Biochemist: This site mixes hydroxyls, backbone groups and charges with aromatic and aliphatic patches. A binder has to cover the greasy parts while replacing the hydrogen bonds that the polar parts make with water. The target is 8-oxo-dGTP diphosphatase from Rhizophagus irregularis, and the design is a 73-residue minibinder.

Target: MAYIRGQGFITIEYDCWASMRKHLLLVSTVVINDNLQLLISRRNDDVEALAGHWQFPGGKVEDNEECSAAALRELKEETGIEIFDKLFHWKHFHFNSSTYEGIDIFLVYTTQGSRHMEKEKNSEWIFVPLHELQSYSPLCPSIYTAIDAGLNDCIVTNSCYNVLNSGELVSLGE

Starting binder: DDDDIFEVIDILKIQMEQVRSAMKREGADSPQARQYLDDLLESFKSAFKRFPDNPEFTEILRELYEEVKREFL

Structural biologist: All the structures and outcomes we discuss are predictions, with no experiment behind them. Each candidate is compared with the parent, the best design up to that point.

Biochemist: Take D10N+E71Q. Binder Asp10 hydrogen-bonds to target Tyr14, Ser97, Ser98 and Thr99, while binder Glu71 has no regular partner.

Structural biologist: Predicted binding is weaker, with no reliable placement on the target. I suspect the disturbed Asp10 network, but this pair cannot separate the swaps.

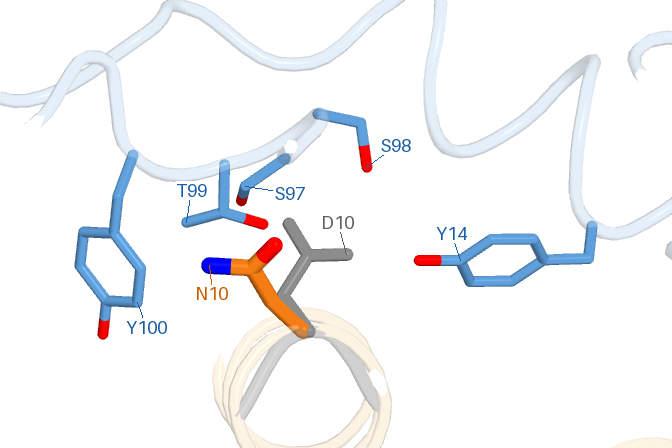
D10N overlaid on the parent's pose, with the old side chain gray, the new orange, and target Tyr14 and Ser97 through Tyr100 blue. Throughout, dashed lines are the polar contacts of just the one model drawn; the text follows the consensus of the predictions, so the two can differ.

Biochemist: What about D3E? Binder Asp3 only grazes target Arg21.

Structural biologist: Predicted binding hardly changes, so the parent stays. Glu3 forms a salt bridge with Arg21, perhaps worth little at a mobile helix end.

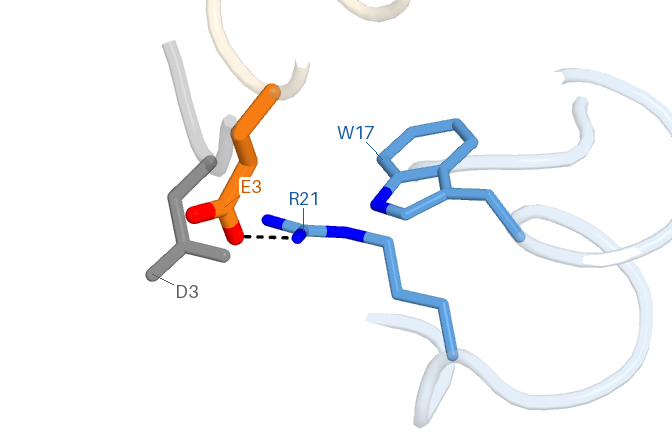
D3E beside target Trp17 and Arg21.

Biochemist: And K13I+R25Q? Binder Lys13 rests against target Tyr14, and binder Arg25 pairs with target Asp148.

Structural biologist: This candidate has weaker predicted binding and an uncertain pose. Losing the salt bridge is a plausible cause, though either swap could be responsible.

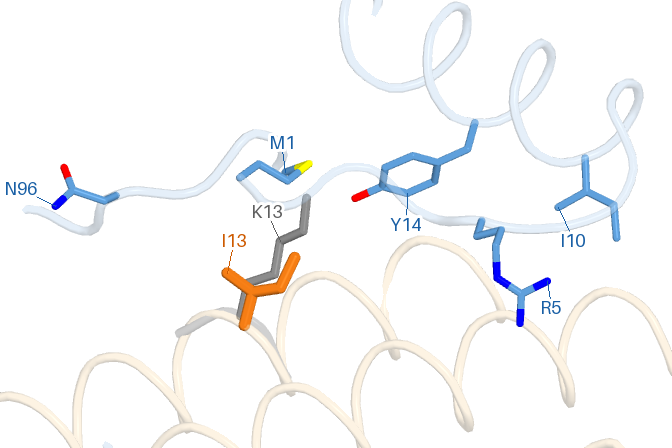
K13I with target Ile10, Tyr14 and Asn96.

Biochemist: D10S puts a hydroxyl where the binder's carboxylate meets target Ser97 through Thr99. What happens?

Structural biologist: Binding is predicted to be weaker, and no dependable pose emerges. Serine is shorter and neutral, so it probably cannot engage those hydroxyls and backbone groups together.

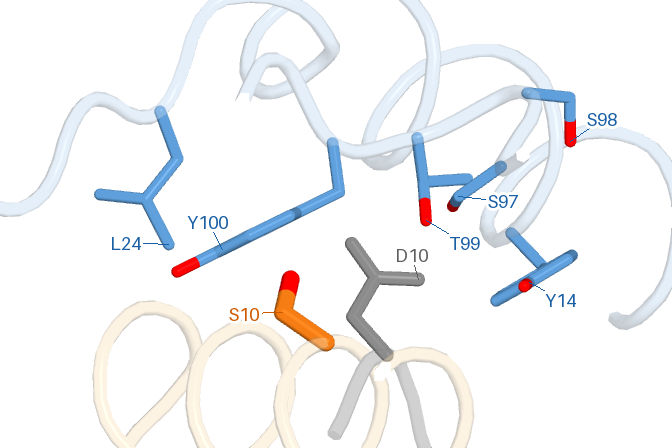
D10S among target Tyr14, Ser97, Ser98 and Thr99.

Biochemist: Then D10N alone, facing that same target loop?

Structural biologist: Predicted binding is again weaker, with the placement unresolved. Asparagine keeps the size but loses the charge and trades an acceptor for a donor. That suggests the loop needs the carboxylate itself.

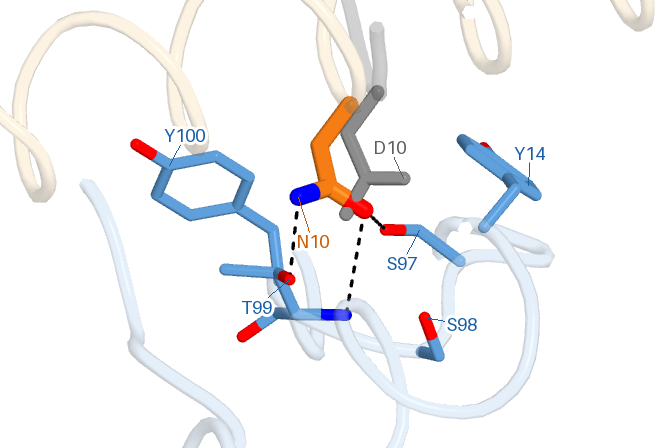
D10N facing target Tyr14 and Ser97 through Tyr100.

Biochemist: R25I+Y36L changes two partners of target Asp148. Binder Arg25 makes a salt bridge to it, while binder Tyr36 hydrogen-bonds to it and leans on target Tyr144.

Structural biologist: The pair gives weaker predicted binding and no trustworthy pose. Hydrocarbon side chains would leave that acid without its polar partners, though neither swap can be singled out.

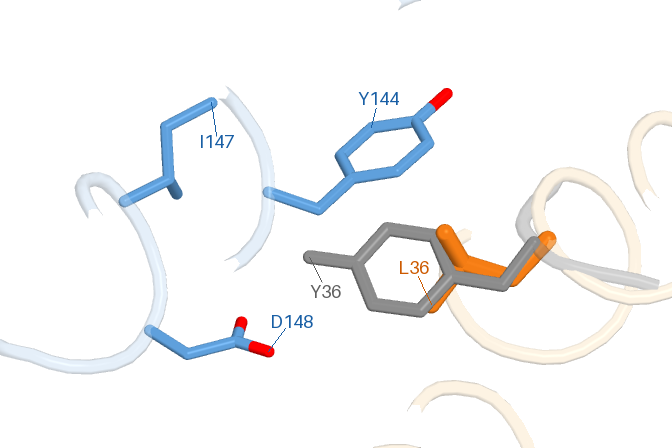
Y36L overlaid on the parent's pose, near target Tyr144, Ile147 and Asp148.

Biochemist: How does K13I+E71R fare? Binder Lys13 touches target Tyr14, and binder Glu71 lacks a steady contact.

Structural biologist: Predicted binding is about level, and neither swap is kept. Binder Ile13 meets target Ile12, and binder Arg71 brushes target Phe9. This points toward R25Q as the earlier liability, unless Arg71 compensates here.

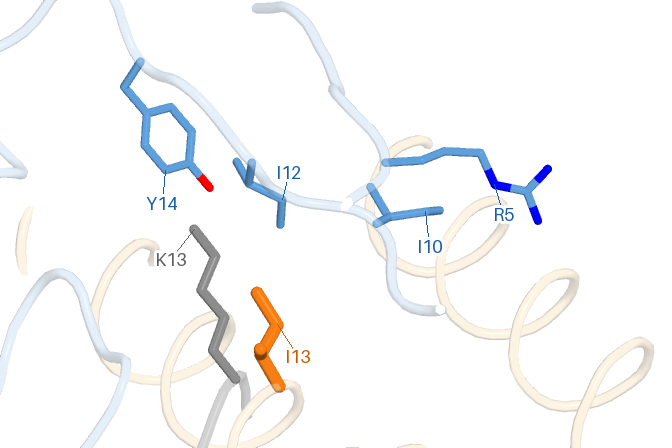
K13I near target Ile10, Ile12 and Tyr14.

Biochemist: Consider D3G+Q18H. Binder Asp3 skims target Arg21, while binder Gln18 lies against target Pro141 and hydrogen-bonds to its backbone and to target Thr145.

Structural biologist: Predicted binding comes out weaker, without a settled pose. Histidine may not reproduce glutamine's bonding geometry, and glycine may loosen the helix, but the effects cannot be separated.

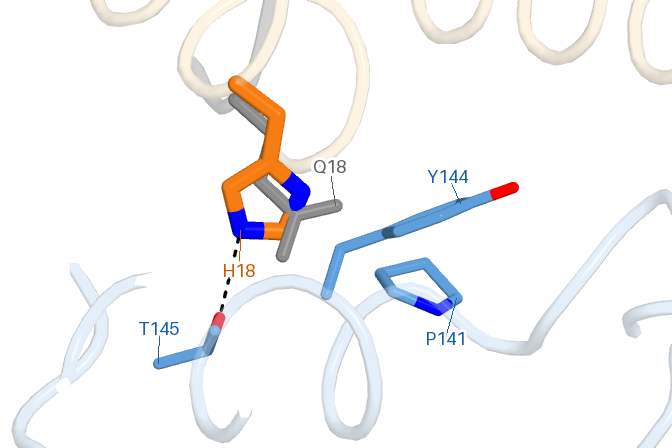
Q18H with target Pro141, Tyr144 and Thr145.

Biochemist: What of E56D, in the binder's third helix? Glu56 has no consistent target contact.

Structural biologist: There is little change in predicted binding, so it is set aside. Binder Asp56 touches target Ile10, and binder Asp3 gains a hydrogen bond to target Trp17, apparently for no net benefit.

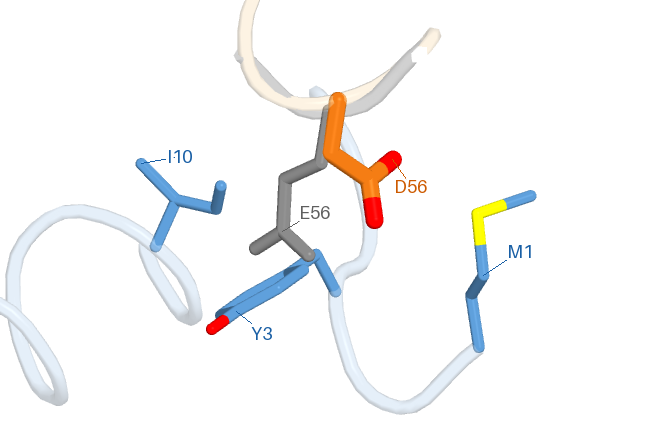
E56D near target Met1, Tyr3 and Ile10, with the parent overlaid on the new pose.

Biochemist: And A47T, in the second helix? Binder Ala47 also has no lasting target contact.

Structural biologist: Predicted binding is far stronger, and this becomes the parent. Thr47 has no steady partner either, but binder Glu7 gains a salt bridge to target Arg21, and binder Arg50 a hydrogen bond to the backbone of target Asp46. Threonine may adjust how the helices sit; its own contacts do not explain the gain.

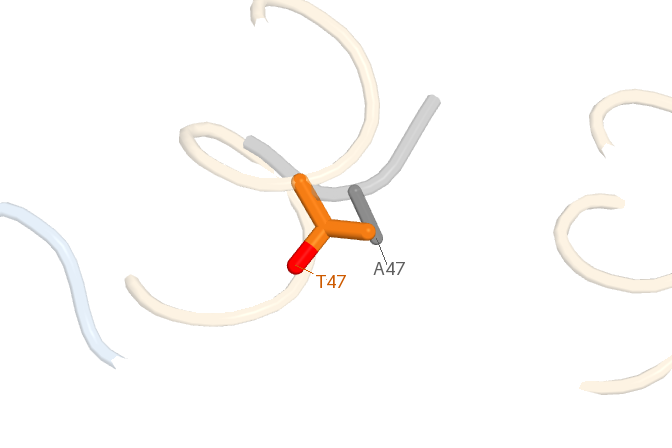
A47T, with no target residue close enough to draw.

Biochemist: Q32S shortens binder Gln32, which lightly touches target Ile147 and Asp148. What follows?

Structural biologist: Weaker predicted binding, so Gln32 stays. Ser32 makes no steady target contact, which hints that even glancing coverage there is useful.

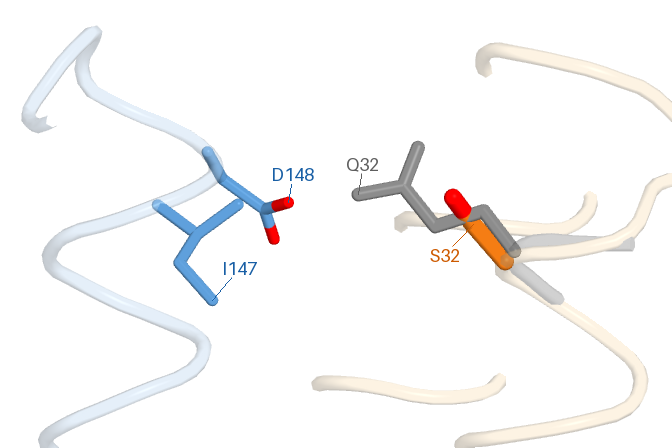
Q32S beside target Ile147 and Asp148.

Biochemist: What does F6Q do? Binder Phe6 nestles against target Tyr14 and Trp17.

Structural biologist: It makes predicted binding much stronger and is carried forward. Gln6 lies against target Arg21. Binder Glu7 trades its Arg21 salt bridge for packing with target Leu24 and Tyr100. Binder Asp10 gains a hydrogen bond to target Ser98 and loses that to Tyr14, while binder Ile14 leaves target Ser97. Removing the bulky ring may let the first helix settle better against the loop.

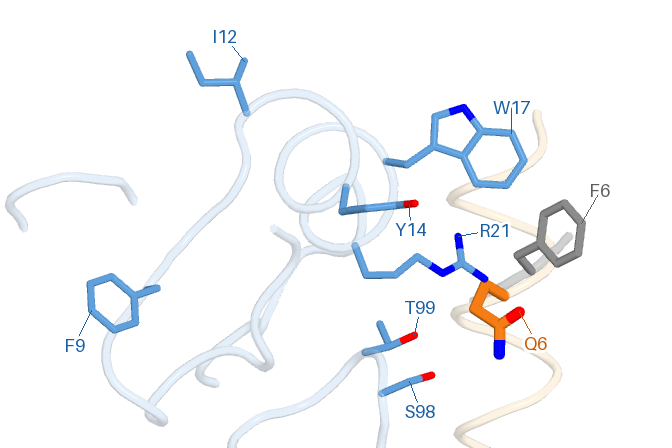
F6Q amid target Tyr14, Trp17, Arg21, Ser98 and Thr99.

Biochemist: Does Q6E alter things, given that binder Gln6 touches target Arg21?

Structural biologist: Predicted binding stays similar, and Gln6 remains. Glu6 just brushes target Lys22 and Thr99, so its charge seems to find no strong partner.

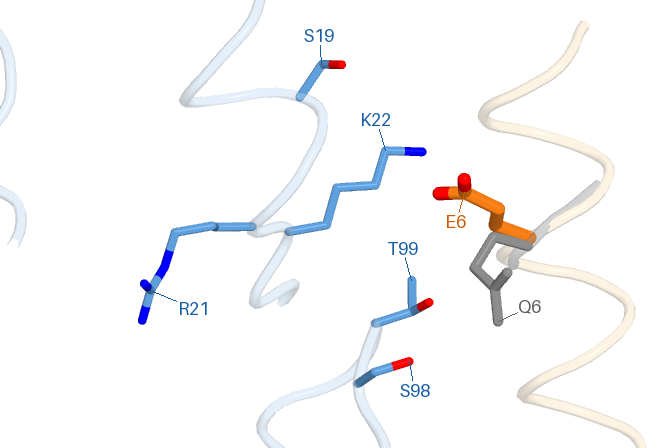
Q6E near target Arg21, Lys22 and Thr99.

Biochemist: How about V8I+Y36R? Binder Val8 contacts target Ala49, and binder Tyr36 contacts target Tyr144 and hydrogen-bonds to Asp148.

Structural biologist: Stronger predicted binding makes this the new parent. Ile8 rests on target Glu48, while Arg36 keeps the Tyr144 packing and forms a salt bridge with Asp148. Binder Arg50 loses its packing against target Asp46. Arginine plausibly suits both ring and acid, but either swap could supply the gain.

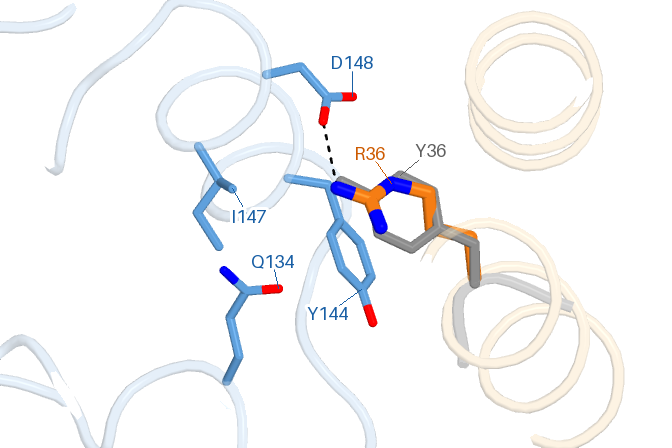
Y36R with target Gln134, Tyr144, Ile147 and Asp148.

Biochemist: And D3E+D4R? Binder Asp3 now pairs with target Lys22, and binder Asp4 sits near the like charge of target Glu48.

Structural biologist: Predicted binding is essentially unchanged, so the parent stands. Arg4 forms a salt bridge with Glu48, but Glu3 loses steady contact. One ion pair may simply replace another.

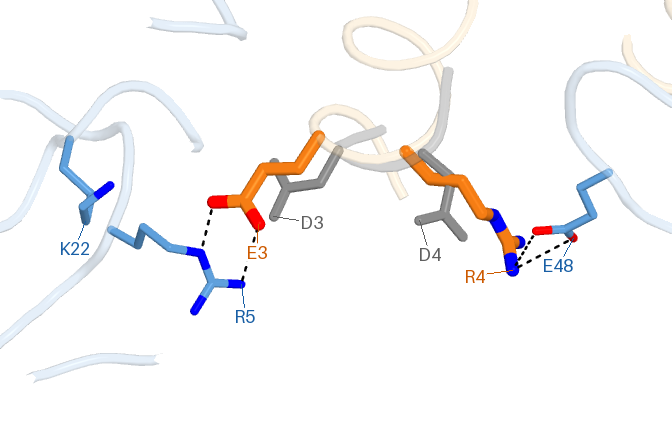
D3E+D4R with target Arg5, Lys22 and Glu48.

Biochemist: F51H changes a binder loop residue, Phe51, that leans on target Glu48. How does it compare?

Structural biologist: It roughly matches the parent in predicted binding and is not adopted. His51 hydrogen-bonds to Glu48, binder Arg50 pairs with that acid and packs against target Asp46, and binder Asp4 no longer crowds Glu48. The cost of shedding water may offset these polar gains.

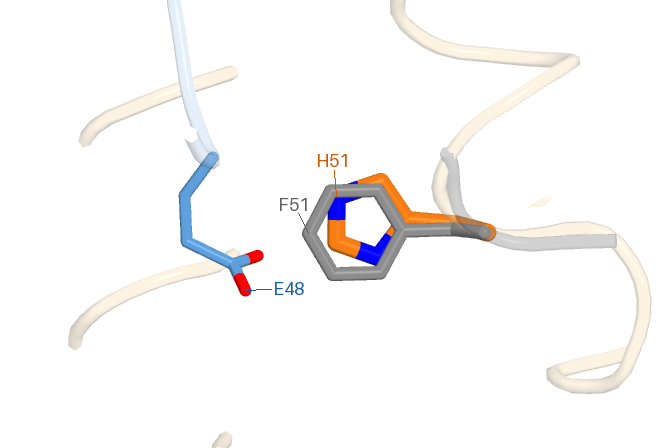
F51H beside target Glu48.

Biochemist: What about D39Y? Binder Asp39 hydrogen-bonds to target Ser137, Tyr144 and the Leu139 backbone, and touches Pro138.

Structural biologist: Predicted binding is far weaker, with no credible placement. A large neutral ring probably neither fits this niche nor replaces the carboxylate's hydrogen bonds.

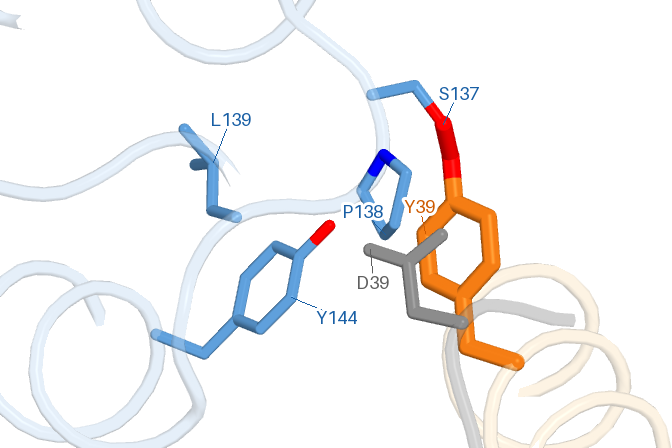
D39Y among target Ser137, Pro138, Leu139 and Tyr144.

Biochemist: And M23V? Binder Met23 has no persistent contact with the target.

Structural biologist: Predicted binding holds about steady, and the swap is not retained. Val23 likewise has no regular partner, which may explain the indifference.

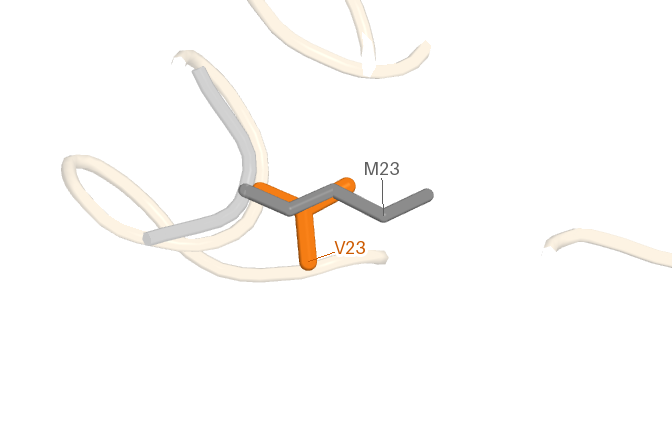
M23V, with no target residue within drawing range.

Biochemist: Which design comes out best overall?

Structural biologist: The one carrying F6Q+V8I+Y36R+A47T. Its predicted binding is far stronger than the starting design's, and its interface is modelled with confidence.

Final binder: DDDDIQEIIDILKIQMEQVRSAMKREGADSPQARQRLDDLLESFKSTFKRFPDNPEFTEILRELYEEVKREFL

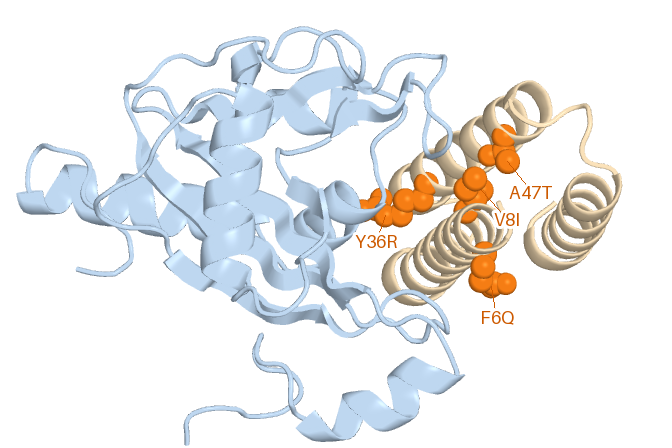
The whole final complex, with the target pale blue, the binder pale orange and side chains that differ from the start as orange spheres.

Biochemist: So what does this target want from a binder?

Structural biologist: The predictions favor compact carboxylates at binder positions 10 and 39, the first for the target's Ser97 to Thr99 loop and the second for its Ser137, Tyr144 and Leu139 backbone. They also favor long polar partners: binder Arg25 and Arg36 for target Asp148, and binder Gln18 for target Pro141 and Thr145, though that evidence comes from paired swaps. In the modelled interface, binder Glu7 pairs with target Lys22 and Lys60, while binder Ile11 and Ile14 cover target Leu50, Tyr100 and Phe95; no swap tests those positions.

On the binder, the largest predicted gains come from glutamine in place of phenylalanine at 6, where glutamate does about as well, and from threonine at 47, which seems to act indirectly. Avoid neutralizing Asp10, putting a bulky ring at 39, shortening Gln32, or facing target Asp148 with hydrocarbon alone. An extra peripheral salt bridge is not enough reason to expect stronger binding.